Side-chain swaps in a nanobody modeled against the Jeotgalibacillus WVELL protein

Target, the WVELL protein (possibly a single domain of it): MMDHQRDELIQLLRSKDTNISYEKAGMLIDLLKEDFEATYAKAGYEYQGQEMAQRVVEQWIQSYGGRIHEIAAMNERYAAILSGDDDVKQ

Starting binder, a 126-residue nanobody: DVQLVESGGGLVQAGGSLRVSCAASGRTFLILTMGWFRQAPGKEREFVAAISMADGDTYYADSVKGRFTISRDSAKNTVYLQMNSLKPEDTAVYYCAASLYNLEDAVSNRRNWVYWGQGTQVTVSS

Computed backbone of the complex, before any changes:
């Protein structure tokens, strides 16, 4: 279930940015989920759980996925993934 | 985390105009929707307007449609509310708010607005 959901988000992101590798897309998705969960927790909102994480990440990709390099460049961790060597990140 | 700071509130005569601004900082690239709510004394906080940070689509409460315009600076995480033809009924504290959900979901459920500014007072005198 979790691996299937992750693959769906990766494929959605790759449909928006056809130049991103599967591995880089996966790293971005994992980081996005971490950031959404941390951001929601700091706001004091609780228990949206994995269903919320999936929904907000999916909506983010639908909205910004075609502009991933532009949007992610505003954050060093995301920019590092996008500029990194795919072979090194394996 | 995300921080929102409003500015531009003040006193204005009925029929006048005022623009309030909201600057977002922090993990702003996660925000899909920003908007404005307002709260008059003794009343519940009510929705005013929202804008999609991705494509600029907007949505307005019926009470302000045609008089208020929400906009964004595409290069910044700043939204504006231009308020024209102001009425004494518009007197309220105006709160900037942000959602991690898209425009449709943010507008349909107030619980989806998780970040709030401290508010800016708008007073419309007769």
């Amino acid at each position: 279930m979790m691996d299937h959901q992750r693959d769906e988000l990766i494929q959605l992101l790759r449909s928006k940015d056809t130049n991103i590798s599967y591995e880089k897309a996966g790293m971005l998705i994992d980081l996005l989920k971490e950031d959404f969960e941390a951001t929601y927790a700091k706001a004091g909102y609780e228990y949206q759980g994995q269903e919320m994480a999936q929904r907000v990440v999916e909506q983010w990709i639908q909205s910004y996925g075609g502009r991933i390099h532009e949007i992610a460049a505003m954050n060093e961790r995301y920019a590092a993934i996008l500029s990194g060597d795919d072979d090194v990140k394996q | 985390d995300v921080q929102l700071v409003e500015s531009g509130g003040g006193l204005v005569q009925a029929g006048g105009s005022l623009r309030v601004s909201c600057a977002a900082s922090g993990r702003t690239f996660l925000i899909l929707t920003m908007g404005w709510f307002r709260q008059a004394p003794g009343k519940e906080r009510e929705f005013v307007a929202a804008i999609s940070m991705a494509d600029g689509d907007t949505y307005y409460a019926d009470s302000v449609k045609g008089r208020f315009t929400i906009s964004r600076d595409s290069a910044k995480n700043t939204v504006y509310l231009q308020m024209n033809s102001l009425k004494p009924e518009d007197t309220a504290v105006y709160y900037c708010a942000a959602s991690l959900y898209n425009l449709e979901d943010a507008v349909s459920n107030r619980r989806n607005w998780v970040y709030w500014g401290q508010g800016t007072q708008v007073t419309v005198s007769s």

The site is mostly helical. The binder's CDR1 loop lies against target residues including Phe36, Trp60, Tyr64 and Tyr78, CDR2 meets Ser63 and Tyr64, and CDR3 reaches from Tyr40 and Tyr45 to Arg55 and Gln59. Numbering is sequential along each chain and follows no antibody scheme.

All structures are computed, and every effect on binding is an estimate that no experiment has checked. Each design applies swaps to the binder and is compared with the reference, the best design so far, initially the starting nanobody.

Design 1. Two CDR1 residues change: arginine 27 to glycine and phenylalanine 29 to methionine. Arg27 hydrogen-bonds to target Thr39, while Phe29 packs against target Ile71, Asn75 and Tyr78 and makes a backbone hydrogen bond to Trp60. The design ranks level with the reference, which stays. Gly27 has no stable contact, but Met29 keeps the backbone bond and touches target Trp60, Ile71 and Tyr78, suggesting that a flexible hydrophobic chain can replace the ring.

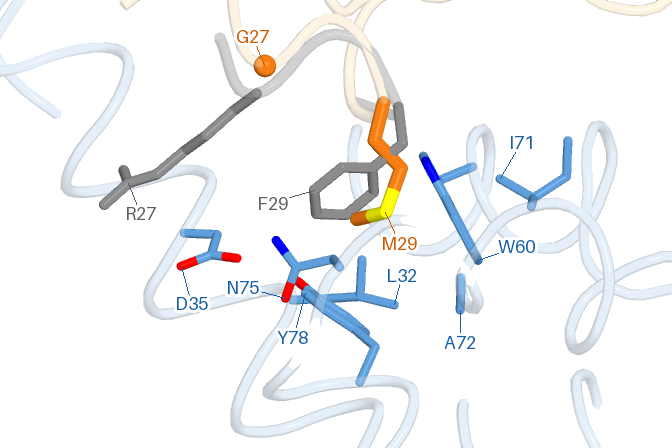
Arginine 27 to glycine and phenylalanine 29 to methionine near target Asp35, Trp60 and Tyr78, with old side chains gray, new ones orange and target residues blue. Only one of the repeated predictions is pictured each time, with dashes for its possible hydrogen bonds; the text counts only contacts that most of the models share.

Design 2. The swaps are leucine 30 to valine, where the binder rests on target Asp35 and Phe36, and alanine 54 to leucine, where CDR2 meets target Ser63 and Tyr64. The design scores far below the reference, and no reliable complex emerges. Valine may fall short of the target, or leucine may crowd it.

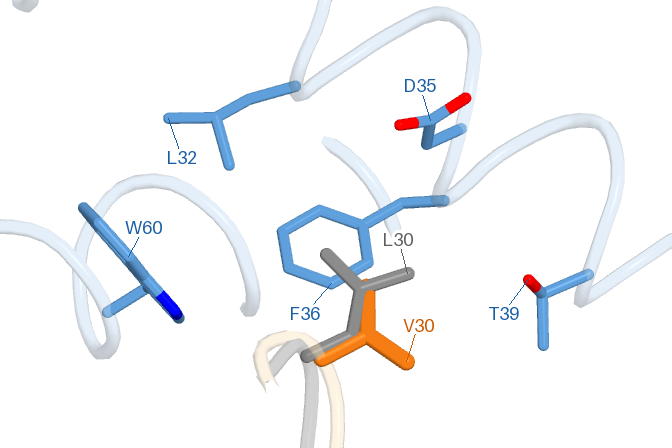
Leucine 30 to valine beside target Asp35, Phe36 and Trp60.

Design 3. The swap is tyrosine 101 to tryptophan, at a CDR3 position lying against target Arg55 and Val56. The design outperforms the reference in silico and replaces it. Trp101 keeps both contacts, adds target Met52 and Gln59, and hydrogen-bonds to Tyr40. The larger indole ring probably covers this surface more fully while supplying a well-placed hydrogen-bond donor.

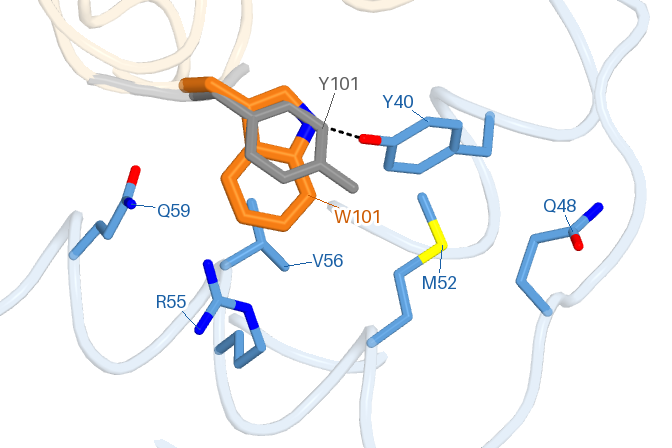
Tyrosine 101 to tryptophan among target Tyr40, Met52, Arg55 and Val56.

Design 4. CDR1 receives phenylalanine 29 to glutamine and leucine 32 to tyrosine. Phe29 sits by target Ile71, Asn75 and Tyr78, and the binder's Leu32 touches target Gln59, Trp60 and Tyr64. By the model, the design is much less likely to bind, and its placement is uncertain. Burying a polar amide at 29 or fitting a bulky ring at 32 could each be costly.

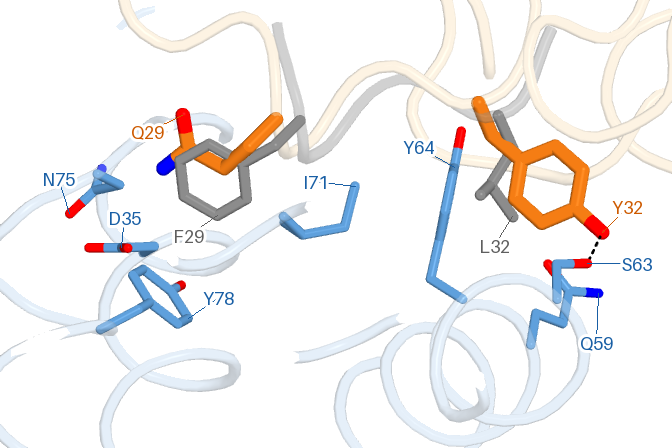
Phenylalanine 29 to glutamine and leucine 32 to tyrosine near target Gln59, Tyr64 and Tyr78.

Design 5. The swaps are arginine 27 to tyrosine and leucine 30 to isoleucine. In the current reference, Arg27 forms a salt bridge with target Asp35 near the like-charged Lys42, and Leu30 contacts target Asp35 and Phe36. The design ranks lower. Tyr27 touches target Asn75, and Ile30 shifts to target Thr39. Either the lost charge pair or the lost packing on Phe36 may be responsible.

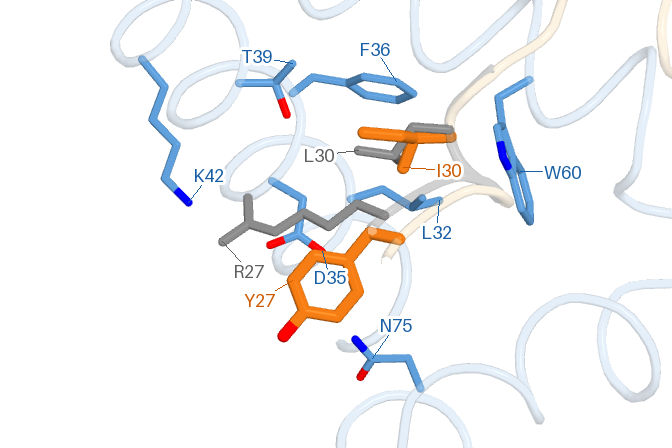
Arginine 27 to tyrosine and leucine 30 to isoleucine near target Asp35, Phe36, Thr39 and Asn75.

Design 6. Leucine 30 to serine alters the residue on target Asp35 and Phe36, and alanine 54 to valine alters the one on target Ser63 and Tyr64. The design underperforms badly in silico, without a dependable binding arrangement. As in design 2, position 30 shrinks while 54 grows, so lost hydrophobic contact and crowding cannot be told apart.

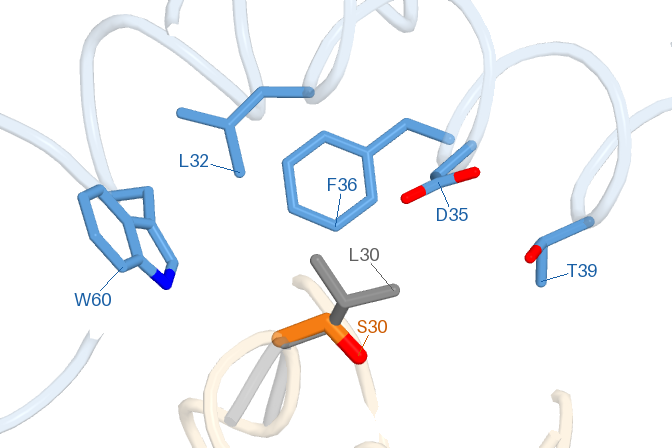
Leucine 30 to serine beside target Asp35, Phe36 and Trp60.

Design 7. This design pairs leucine 32 to phenylalanine with aspartate 105 to isoleucine. The binder's Leu32 contacts target Gln59, Trp60 and Tyr64; in CDR3, Asp105 forms a salt bridge with target Arg55 and a hydrogen bond with Gln59. The design ranks far lower. Phe32 loses target Trp60, and Ile105 only grazes target Gln59. Poorer packing and the loss of both polar links may contribute.

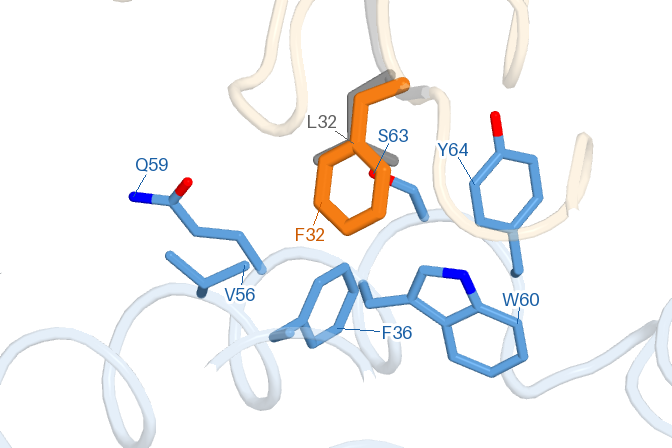
Leucine 32 to phenylalanine among target Gln59, Trp60 and Tyr64.

Design 8. The single swap is phenylalanine 29 to leucine, against target Ile71, Asn75 and Tyr78. The design scores about the same as the reference and is not adopted. Leu29 retains target Ile71, Tyr78 and the backbone bond to Trp60, so aromaticity appears unnecessary here.

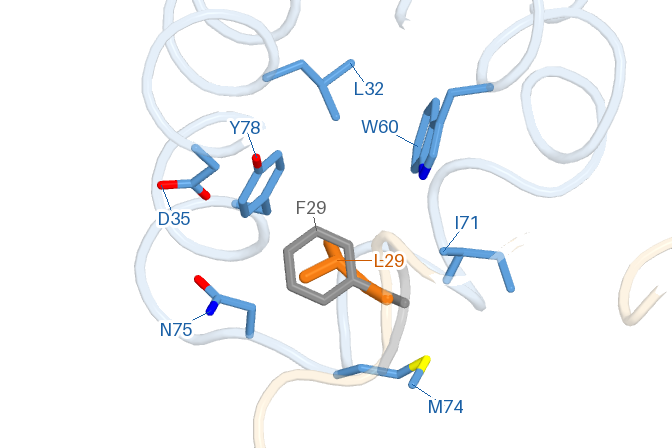
Phenylalanine 29 to leucine near target Trp60, Ile71 and Tyr78.

Design 9. Tryptophan 101 to phenylalanine changes the ring that bonds to target Tyr40 and covers Met52, Arg55, Val56 and Gln59. The design scores below the reference. Phe101 loses the Tyr40 bond and the Gln59 contact, consistent with a smaller ring that has no donor.

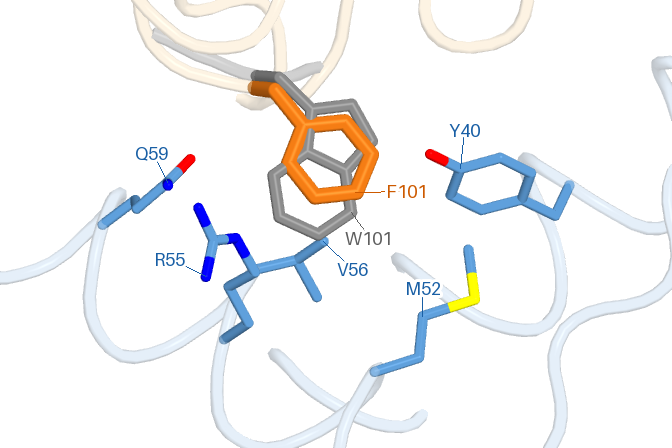
Tryptophan 101 to phenylalanine among target Tyr40, Met52, Arg55 and Gln59.

Design 10. Phenylalanine 29 to leucine, beside target Ile71 and Tyr78, accompanies leucine 32 to lysine, beside target Gln59, Trp60 and Tyr64. The model rates the design less likely to bind. Leu29 preserves its predecessor's contacts, and Lys32 even adds hydrogen bonds to target Gln59 and the Val56 backbone. Since Leu29 alone is neutral, lysine is the likelier cause, perhaps because those bonds do not repay burying a charge.

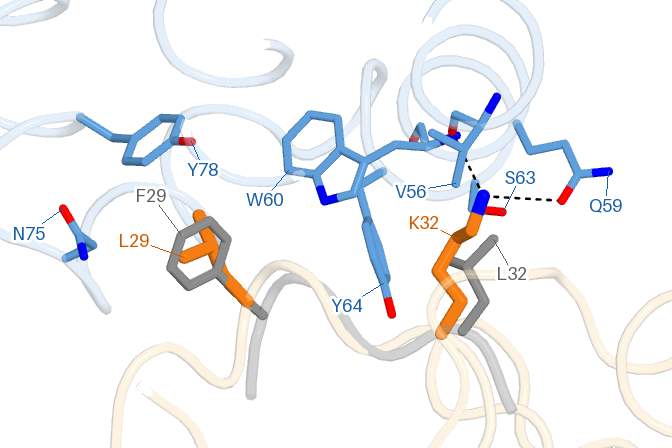
Phenylalanine 29 to leucine and leucine 32 to lysine near target Val56, Gln59, Trp60 and Tyr78.

Design 11. The swaps are methionine 53 to alanine, at a CDR2 residue that brushes target Tyr64, and tryptophan 101 to leucine, at the ring spanning target Tyr40 to Gln59. The design underperforms in silico. Ala53 remains peripheral, while Leu101 loses target Met52 and the Tyr40 bond. This fits a preference for the indole, although the swap at 53 may also matter.

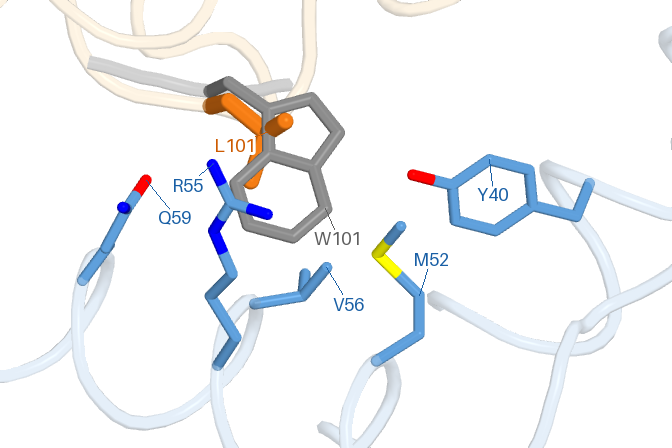
Tryptophan 101 to leucine among target Tyr40, Met52, Arg55 and Val56.

Design 12. Aspartate 105 to proline changes the binder's partner for target Arg55 and Gln59. The design scores far below the reference, and the model cannot place it with confidence. Proline offers neither charge nor side-chain hydrogen bonding, and its rigid backbone may also distort CDR3.

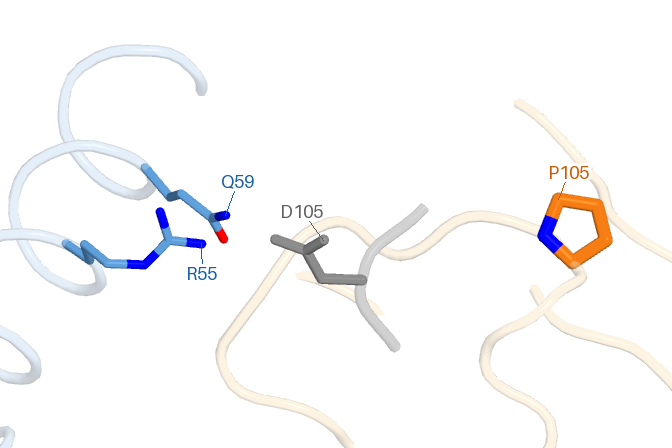
Aspartate 105 to proline, laid onto the earlier design's pose, beside target Arg55 and Gln59.

Design 13. CDR3 receives aspartate 105 to asparagine, facing target Arg55 and Gln59, and valine 114 to phenylalanine, against target Tyr40 and Tyr45. The design ranks much lower. Asn105 keeps the Gln59 bond but not the salt bridge. Phe114 touches both tyrosines, yet the binder's Trp101 loses target Tyr40 and Met52. Despite new contacts in CDR1 and CDR2, the missing charge or added bulk may unsettle the interface.

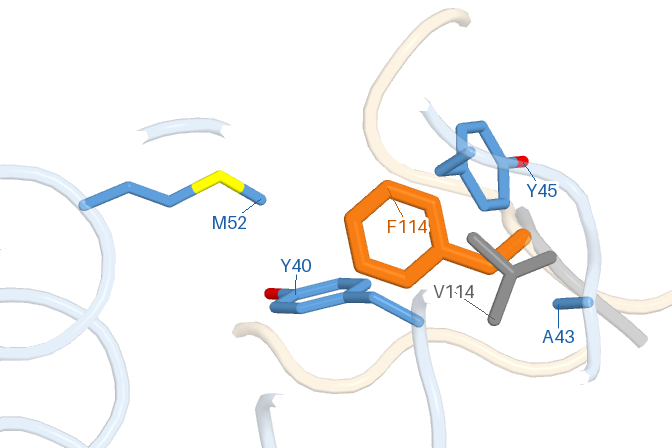
Valine 114 to phenylalanine near target Tyr40, Tyr45 and Met52.

Design 14. The only swap is aspartate 105 to tyrosine, again opposite target Arg55 and Gln59. By the model, binding is less likely. Tyr105 makes only glancing contact with Arg55, suggesting that a large neutral ring is a poor substitute for a short carboxylate.

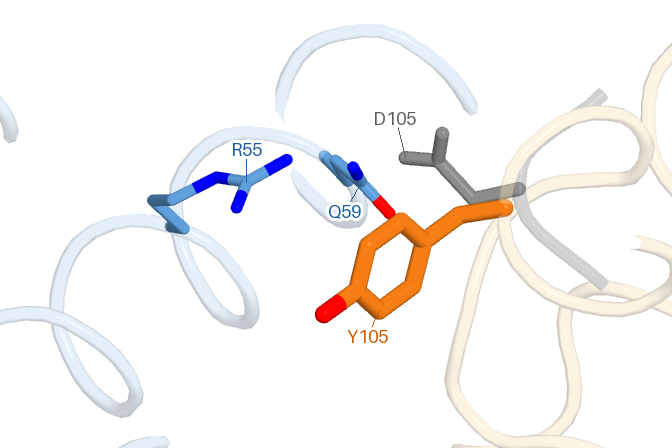
Aspartate 105 to tyrosine beside target Arg55 and Gln59.

Design 15. The swaps are arginine 27 to lysine and, in CDR3, tyrosine 115 to threonine. Arg27 pairs with target Asp35 close to Lys42, and Tyr115 rests on target Thr39. The design scores above the reference and takes its place. Lys27 keeps the salt bridge, packs against Asp35 and no longer sits close to Lys42; Thr115 makes no lasting contact. Reduced repulsion is plausible, but neither swap is tested alone.

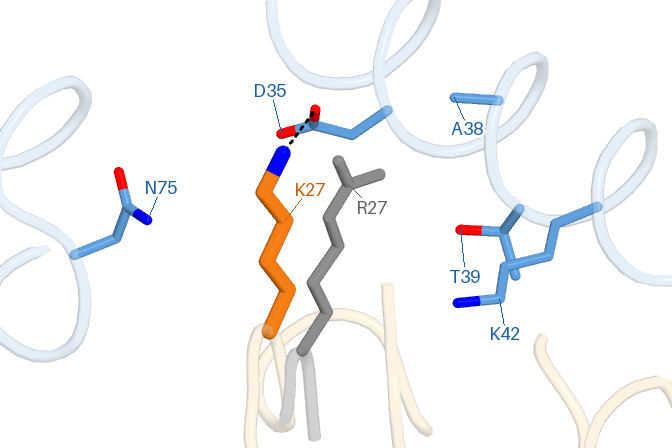
Arginine 27 to lysine near target Asp35, Thr39 and Lys42.

Design 16. Alanine 54 to isoleucine, against target Ser63 and Tyr64, is combined with valine 114 to alanine, against target Tyr40 and Tyr45. The design underperforms by a wide margin in silico. Ile54 keeps the same neighbors, whereas Ala114 loses Tyr45. Crowding at 54, a gap at 114, or both could explain the drop.

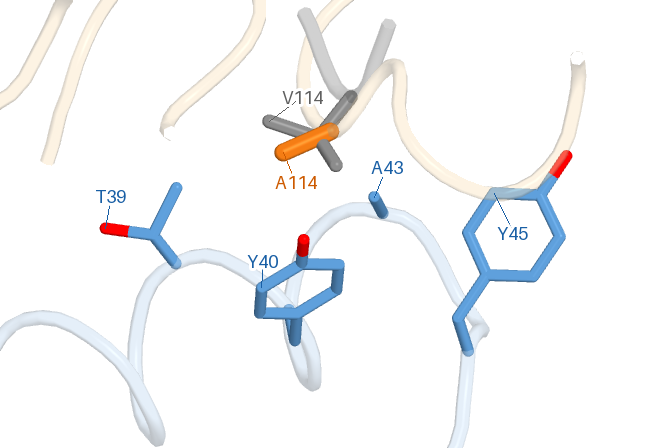
Valine 114 to alanine near target Tyr40, Ala43 and Tyr45.

Design 17. The swap is arginine 111 to lysine, at a CDR3 residue that just skims target Tyr45. The ranking is essentially unchanged, and the reference stays. Lys111 is equally peripheral and keeps the charge, which probably explains the neutral result.

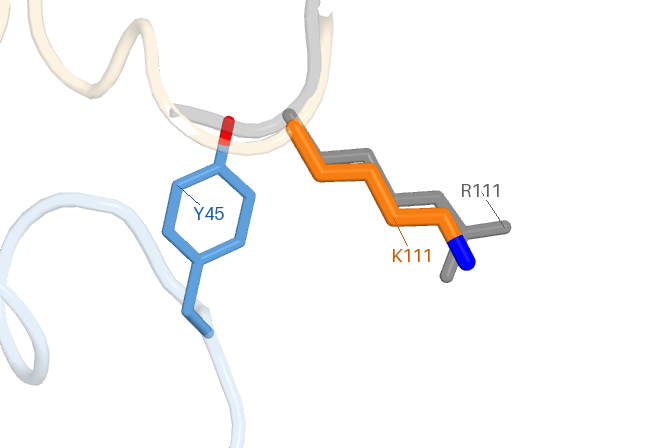
Arginine 111 to lysine beside target Tyr45.

Design 18. CDR1 receives phenylalanine 29 to leucine and threonine 33 to valine. Phe29 now touches target Met74, Asn75 and Tyr78, while Thr33 has no consistent target contact. The design ranks higher and becomes the reference. Leu29 keeps those neighbors and the Trp60 backbone bond, Val33 stays off the target, and the binder's Ala54 gains a backbone hydrogen bond to target Arg67. The swapped residues' contacts do not explain the gain; an indirect effect on loop shape is possible.

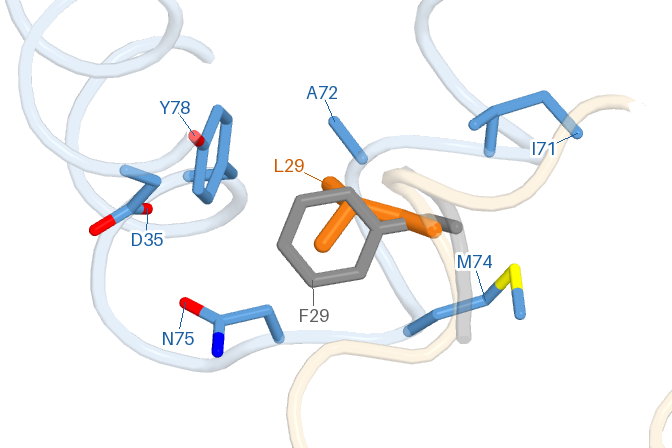
Phenylalanine 29 to leucine among target Met74, Asn75 and Tyr78.

Design 19. The CDR3 swaps are leucine 100 to isoleucine and asparagine 112 to serine. Leu100 contacts target Phe36, Thr39 and Tyr40, and Asn112 has no regular partner. The design scores on a par with the reference, which is retained. Ser112 also lacks a partner. Ile100 keeps Phe36 and trades Thr39 and Tyr40 for target Val56, while the binder's Val114 picks up target Thr39 and Ala43, perhaps balancing the loss.

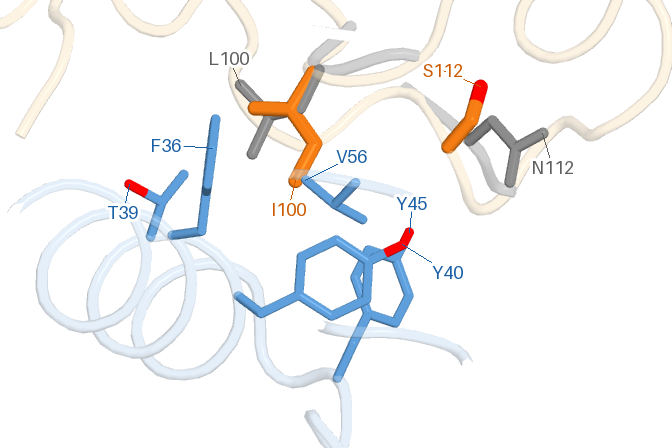
Leucine 100 to isoleucine and asparagine 112 to serine near target Phe36, Tyr40, Tyr45 and Val56.

Design 18 is the best overall, ranking far above the start with a confidently predicted interface. It carries Lys27, Leu29, Val33, Trp101 and Thr115.

Final binder: DVQLVESGGGLVQAGGSLRVSCAASGKTLLILVMGWFRQAPGKEREFVAAISMADGDTYYADSVKGRFTISRDSAKNTVYLQMNSLKPEDTAVYYCAASLWNLEDAVSNRRNWVTWGQGTQVTVSS

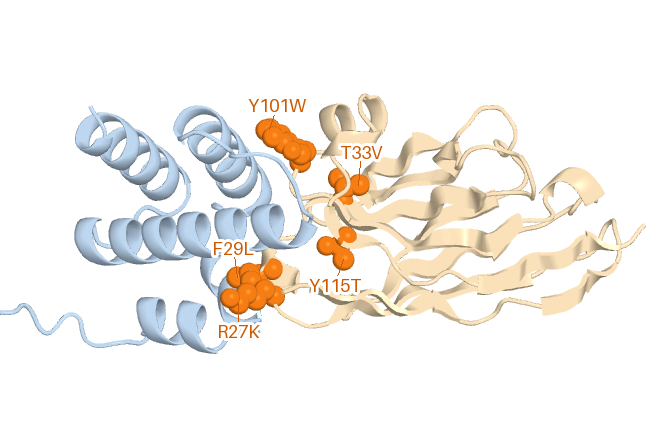
The final complex, with the target pale blue, the binder pale orange and side chains that differ from the start as orange spheres.

For this target, the predictions favor a mostly hydrophobic interface with a few well-placed polar groups. The clearest preference is tryptophan at binder position 101, covering target Met52, Arg55, Val56 and Gln59 and bonding to Tyr40; smaller side chains fare worse. Aspartate is favored at 105, opposite target Arg55 and Gln59, although the final model shows only its Gln59 bond. Lysine at 27 pairs with target Asp35, but a charge there may be dispensable, since the glycine design holds level.

Binder positions 29 and 100 appear to accept more than one hydrophobic shape. The models also favor keeping leucine at 30 against target Phe36, leucine at 32 against Trp60 and Tyr64, alanine at 54 against Ser63, and valine at 114 against Tyr40 and Tyr45, though all four are tested only in paired swaps. Backbone hydrogen bonds at binder positions 29, 31, 54 and 102, with target Trp60, Tyr64, Arg67 and Gln59 respectively, help seat the loops. The predictions argue against replacing Asp105, especially with proline, and more tentatively against charge or rings at 32, bulk at 54, and smaller or β-branched residues at 30.